Our target is the low molecular weight phosphotyrosine protein phosphatase 2 (primo-2) of Drosophila melanogaster.

Here is its sequence: MGKRSQKSSVLMVCVGNLCRSPIAEAVMRDLVARAGLQGEWHVESAGIEDWHSGHQPDERALNVLARHNIEYNGKARVLAPEDFLEFDYIFAMDLSNLAALRRMAPKGTTAKLLILGNFGLKPDERIIEDPYYDIGEASFEEIYRQCSIACRNFLKQARLKQIM

And here is the starting nanobody, numbered straight along the chain rather than by an antibody scheme: EVQLVESGGGLVQPGGSLTLSCAASGSTVRIYTLAWYRQAPGKKRELVAGIHYGGRTKYMDSVKGRFTISRDNAKNSVYLQMNSLRAEDTAVYYCAAHTNSMPSGRTDYWGQGTLVTVSS

Co-folded model of the target and the binder:
Amino acid sequence: MGKRSQKSSVLMVCVGNLCRSPIAEAVMRDLVARAGLQGEWHVESAGIEDWHSGHQPDERALNVLARHNIEYNGKARVLAPEDFLEFDYIFAMDLSNLAALRRMAPKGTTAKLLILGNFGLKPDERIIEDPYYDIGEASFEEIYRQCSIACRNFLKQARLKQIM
Amino acid sequence: EVQLVESGGGLVQPGGSLTLSCAASGSTVRIYTLAWYRQAPGKKRELVAGIHYGGRTKYMDSVKGRFTISRDNAKNSVYLQMNSLRAEDTAVYYCAAHTNSMPSGRTDYWGQGTLVTVSS
């Protein structure tokens, strides 16, 4: 009963759980591991839409992660009502994602619904844009950069609050 | 393998309308995301509109409210209705099919393009 409540938990959300949220999940999990915090943090990702449940991420996301020495073996899943009660933090990539989260959140939701890019990114970079229709991998590398800054900043801030 | 053939391009006056069609063959595109891209002379190929196999659409800002993408899975086809055409819409328009459910990730298929010229 109380052992689950000892971990901080993060859910990364985008529309399809193929491009942005797998990168954000992988980056956050890697940061947690490098800080020796695997016993204290739980990280997942999910999609707003059910379209891709069970699919692997976009190959471009996997390629970018591999270039940064991060393996990712997750499969897409759809966001469930239980997530709003089980996760401490639910991160949207853009404003459309955040609006959807707010509409889906059941009464009594305890999760904090936040924009990931609000942590450490400049104002004009805070929206992590959907790269699905972009040609090539450049936008996926940019998303990796944005996620790295945001996840590192968030983790630092969250740990300072835990100490205090 | 999927082959994509565009049709419907041509010369039209500013303010006019055109409908582009893209017929797919070789395999059903039912599980593919379909899109129209365009390339004007000296510019990069850019997204115009996309339609996910689950129905969600996306449009570039400059065409919102003027262009409509739709798909007909029974005809293995995707369409772009272009209204209120402007000179800056002049480009070669390409149909594309994308999927992330294929083994080893994403597969992209492209048509050969159809020219749209908006001119007085």
């Amino acid at each position: 009963m109380g052992k689950r409540s000892q971990k901080s938990s993060v859910l990364m959300v985008c529309v399809g759980n193929l491009c942005r949220s797998p990168i954000a999940e992988a980056v956050m999990r890697d940061l947690v591991a490098r800080a020796g915090l695997q016993g204290e943090w739980h990280v997942e990702s999910a999609g707003i839409e059910d379209w891709h449940s069970g699919h692997q991420p976009d190959e471009r996301a996997l390629n970018v992660l591999a270039r940064h020495n991060i393996e990712y073996n997750g499969k897409a899943r759809v966001l469930a009502p239980e997530d709003f009660l089980e996760f401490d933090y639910i991160f949207a990539m853009d404003l459309s994602n955040l609006a959807a989260l707010r509409r889906m959140a059941p009464k009594g939701t305890t999760a904090k619904l936040l924009i990931l890019g609000n942590f450490g990114l400049k104002p004009d970079e805070r929206i992590i844009e959907d790269p699905y229709y972009d040609i090539g991998e450049a936008s996926f590398e940019e998303i990796y950069r944005q996620c790295s800054i945001a996840c590192r900043n968030f983790l630092k801030q969250a740990r300072l609050k835990q100490i205090m | 393998e999927v082959q994509l053939v565009e049709s419907g391009g041509g010369l039209v006056q500013p303010g006019g309308s055109l409908t582009l069609s893209c017929a797919a063959s070789g395999s059903t595109v039912r599980i593919y995301t379909l899109a129209w891209y365009r390339q004007a002379p000296g510019k990069k190929r850019e997204l115009v509109a996309g339609i996910h196999y689950g129905g969600r659409t996306k449009y570039m800002d400059s065409v919102k409210g003027r262009f409509t993408i739709s798909r007909d899975n029974a005809k293995n086809s995707v369409y772009l209705q272009m209204n209120s055409l402007r000179a800056e819409d002049t480009a070669v328009y390409y149909c594309a099919a994308h999927t992330n459910s294929m083994p080893s990730g994403r597969t992209d298929y492209w048509g050969q393009g159809t020219l749209v010229t908006v001119s007085s």

Every structure and effect here comes from predicting the complex and rating its interface; nothing was measured.

Let's begin with K58N, in the binder's CDR2. Its predicted effect on binding was strongly detrimental. The lysine had rested against target Y133, and with asparagine the nanobody could not be placed reliably. Perhaps the shorter side chain could not reach that ring. The starting design remained our reference, meaning the best design so far, on which each new variant was built.

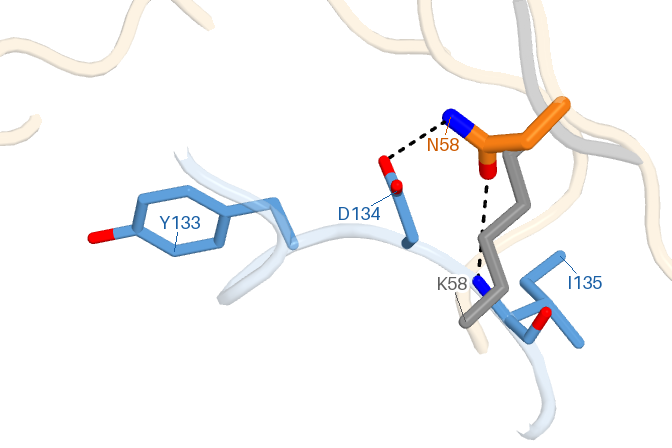
K58N near target Y133, D134 and I135, with the old binder laid onto the new pose, the old side chain gray, the new one orange and the target blue. The close-ups each come from a single predicted structure, whose polar contacts are dashed; the text counts only contacts that most of the models share.

Predicted binding after H52F, also in CDR2, was far weaker. The binder's histidine had touched target W51 and formed a hydrogen bond with the target's own H52. Phenylalanine offered a somewhat larger ring with no polar atoms, which may have fitted poorly here, although the resulting complex was too uncertain to tell us.

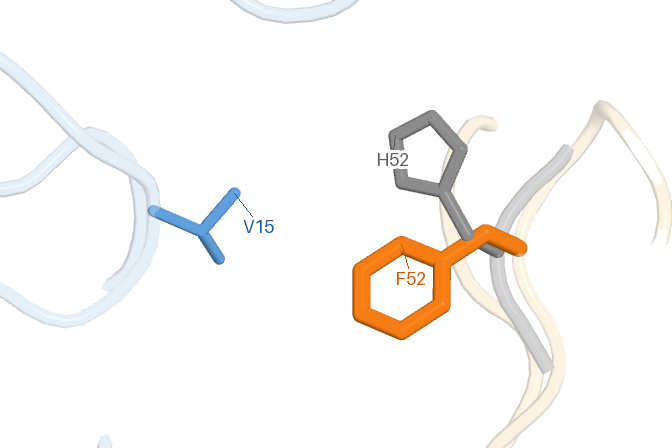
H52F near target V15, with the old binder superimposed on the new pose.

Swapped into the reference, H52T boosted predicted binding. Threonine gave up both histidine contacts and only grazed target Y133. Binder Y53 and R56 lost some contacts too, but binder Y32 now lay against target W51 and H52 and hydrogen-bonded to E49. My reading is that a smaller residue at 52 let CDR1 settle onto the target. This variant became the reference.

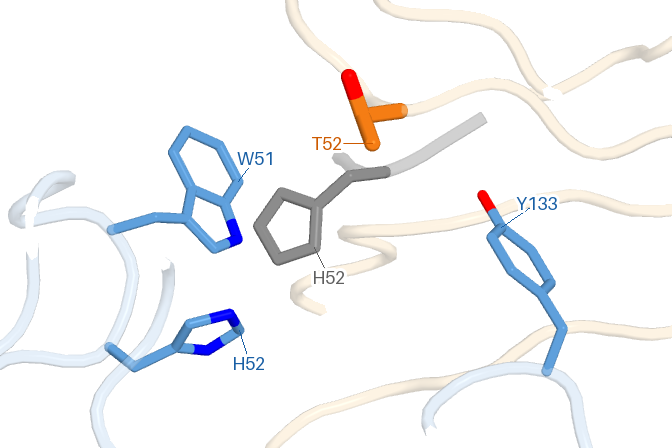
H52T with target W51, H52 and Y133.

Next door, the effect of Y53R on modelled binding was highly unfavorable. The tyrosine had leaned on target W51, and arginine left no dependable binding arrangement. The tryptophan probably suited an aromatic neighbor better than a flexible, charged one, and Y53 stayed.

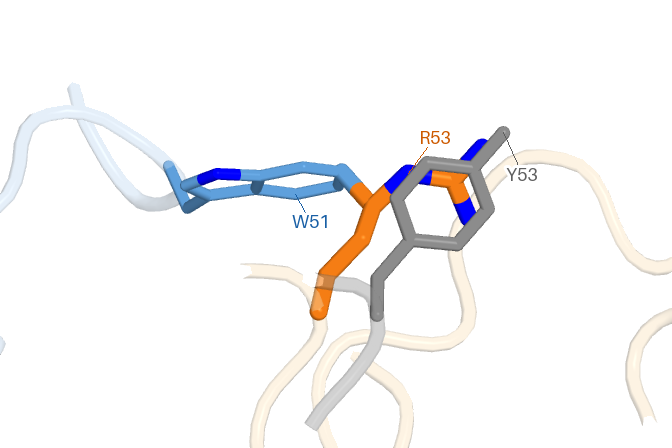
Y53R beside target W51.

Over in CDR3, computed binding after R106H was much weaker. Arginine had touched target D58 and Y132, forming a salt bridge to the first and a hydrogen bond to the backbone of the second, despite the positive charge of target R60 nearby. With histidine, the binder's position became uncertain. Being shorter and mostly uncharged, histidine plausibly could not span those partners.

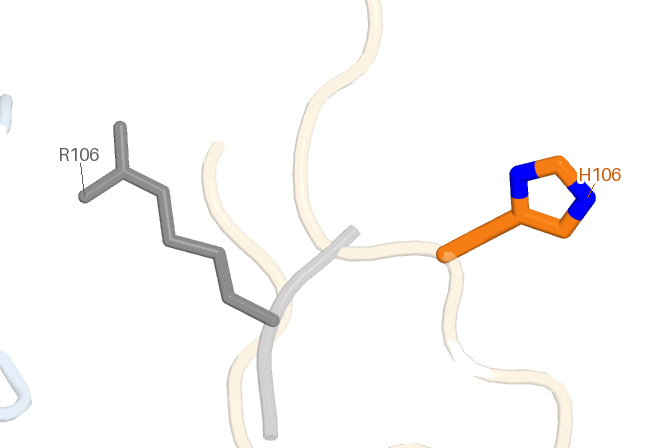
R106H, with the old binder overlaid on the new pose and no target residue near enough to draw.

Introduced into CDR1 of the reference, T33I impaired predicted binding. Threonine had sat against target Y132 and Y133 and hydrogen-bonded to Y132. Isoleucine still touched both rings, without that bond. Elsewhere, binder Y37 lost contact with target Y133 and binder N100 lost its hydrogen bond to target H52, while a few other contacts formed. The extra bulk may have disturbed the fit around the tyrosines.

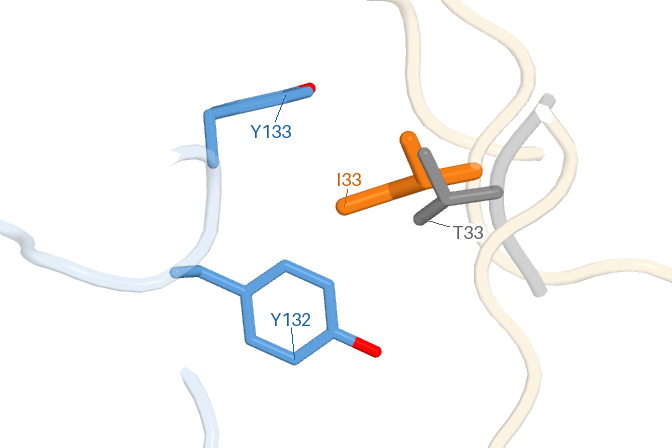
T33I with target Y132 and Y133.

At the same position, the predicted effect of T33A on binding was strongly favorable. Alanine touched only target Y133, and the backbone of binder I51 gained a hydrogen bond to that tyrosine. Notice that the isoleucine variant had gained the same bond and had also lost the one to Y132, so neither bond explains the difference. Size is the likelier reason, with alanine leaving the rings more room. T33A joined H52T in the reference.

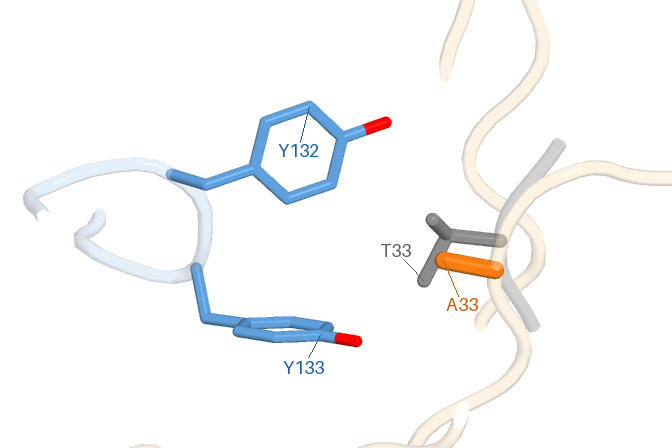
T33A beside target Y132 and Y133.

Binding after A33Y was predicted to be far weaker. Where alanine had met just Y133, tyrosine also reached target W51, H52 and Y132, and hydrogen-bonded to H52. But binder R30 came away from target W51, and binder Y32 lost its hydrogen bond to E49 and its contact with H52. Binder R56 also ended up near the like-charged target R103, though binder K58 gained a salt bridge to D134. I infer that the big ring made its contacts at its neighbors' expense. Alanine stayed.

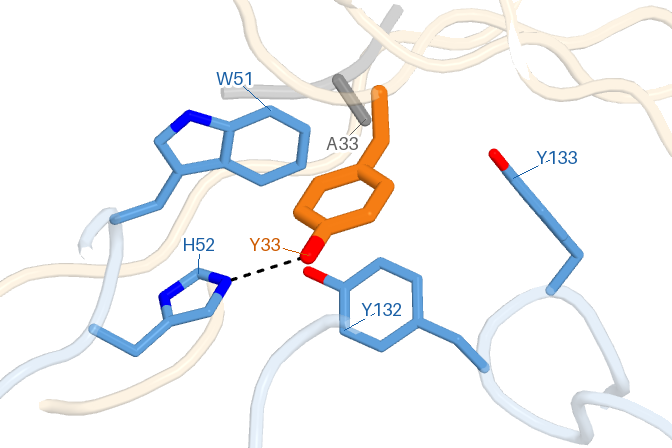
A33Y among target W51, H52, Y132 and Y133.

Placed in CDR3 of the reference, M102Q did not appreciably alter expected binding. Methionine had lain along target G54 and H55. Glutamine kept the H55 contact and added a hydrogen bond to it, and binder N100 gained one as well. Those gains may simply have offset the lost G54 contact, and the mutation was not kept.

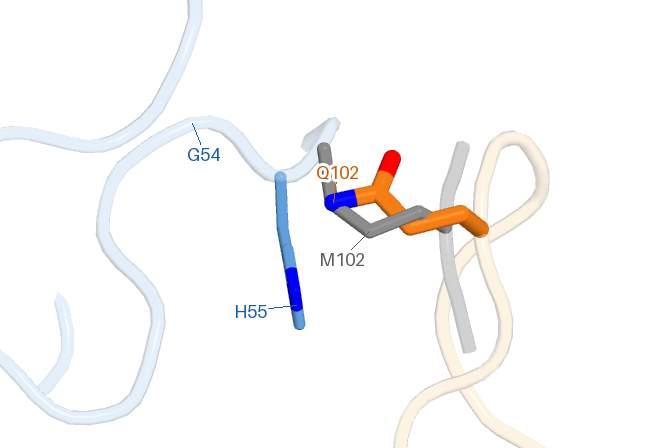
M102Q with target G54 and H55.

The effect of M102E on computed binding was slightly favorable. Glutamate traded methionine's contacts with target G54 and H55 for a hydrogen bond to H55. Since glutamine had made such a bond without benefit, the negative charge might have helped, but the contacts don't settle so small a difference. M102E was carried forward into the reference.

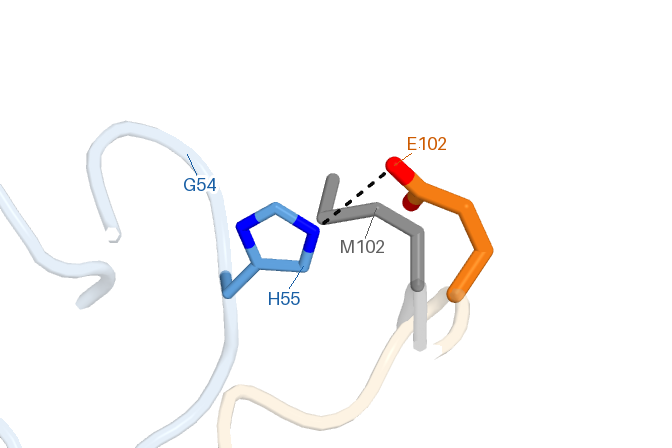
M102E beside target G54 and H55.

One residue along, modelled binding after P103H was about the same. Proline had nestled against target Q56, with a hydrogen bond between their backbones. Histidine only brushed Q56, and binder E102 lost its bond to target H55. Those contacts apparently mattered little, and the reference kept its proline.

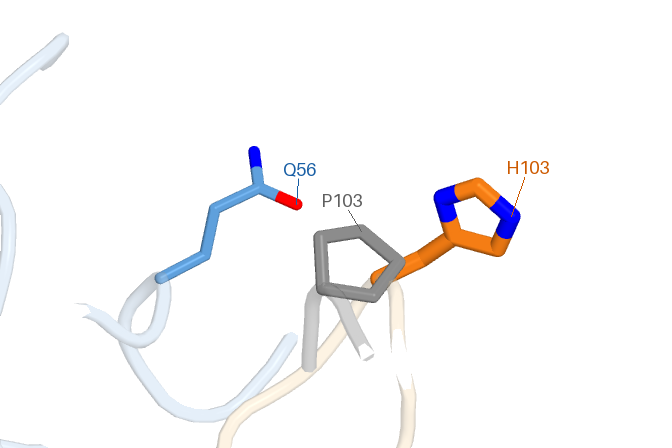
P103H with target Q56.

Swapped into CDR2 of the reference, K58V severely impaired predicted binding. By now the lysine both lay against target Y133 and hydrogen-bonded to the backbone of D130. With valine, no trustworthy complex emerged. Recall that asparagine had fared similarly: short replacements, polar or hydrophobic, both did badly, which suggests a need for lysine's reach, its charged tip, or both.

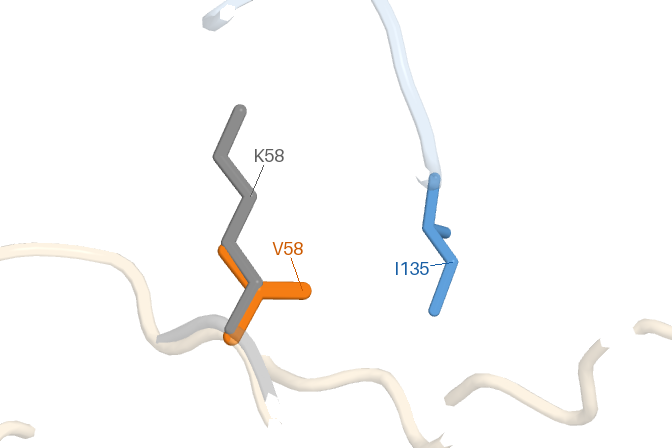
K58V near target I135, with the old binder laid over the new pose.

Back in CDR3, the predicted effect of G105S on binding was essentially neutral. Glycine had made a backbone hydrogen bond with target Q56. Serine touched target L18 and bonded to the backbones of Q56, P57 and D58, while the backbone of binder S104 bonded to H55. Against that, binder E102 lost its H55 bond and Y32 lost some contact with target E49. The changes may have cancelled out, and glycine remained.

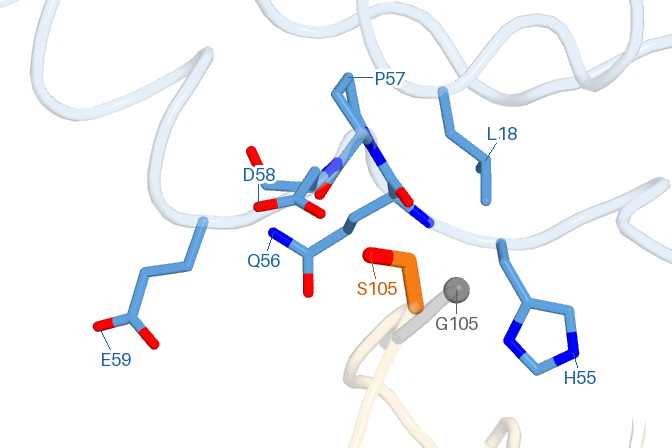
G105S with target L18 and the stretch from H55 to E59.

Expected binding after R106K was roughly unchanged. Like arginine, lysine touched target D58 and Y132, bonded to the Y132 backbone and sat near R60, but it made no salt bridge. A few contacts shifted elsewhere, too. Set beside the histidine variant, this suggests that a long, positive side chain mattered more than the salt bridge itself. The reference retained arginine.

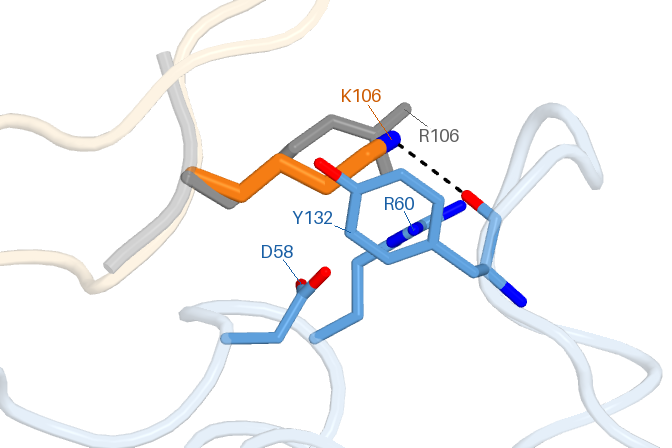
R106K with target D58, R60 and Y132.

So the best design overall carried H52T, T33A and M102E. Its predicted binding was far better than the starting nanobody's, and its interface was modelled with confidence.

Here is its sequence: EVQLVESGGGLVQPGGSLTLSCAASGSTVRIYALAWYRQAPGKKRELVAGITYGGRTKYMDSVKGRFTISRDNAKNSVYLQMNSLRAEDTAVYYCAAHTNSEPSGRTDYWGQGTLVTVSS

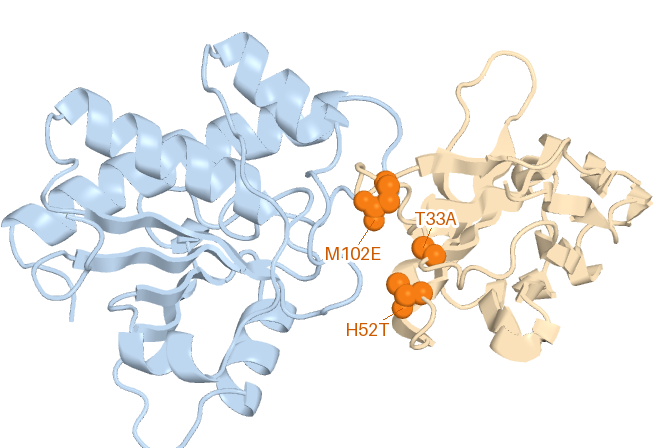
The whole final complex, with the target pale blue, the binder pale orange and the side chains changed by T33A, H52T and M102E as orange spheres.

What, then, does this target want from a binder? Above all, the predictions favored room for its aromatic loop residues. Target Y133 was surrounded by binder A33, A35, L47, K58 and H98, with framework Y37 and R45 covering nearby I135. Target W51 met binder R30, Y32 and Y53. Small residues did best beside these clusters: alanine at binder position 33 and threonine at 52.

The predictions also favored keeping the binder's aromatic Y53, its lysine at 58 reaching toward target D130 and Y133, and a long, positive arginine or lysine at 106 against target D58 and Y132. Glutamate at 102 offered a slight edge, while 103 and 105 tolerated the mutations tried.

On this computed evidence, avoid bulk at binder positions 33 and 52, arginine at 53, and shorter side chains at 58 and 106. And judge each mutation by the whole interface, because at position 33 the side chain that touched the least gave the best predicted binding.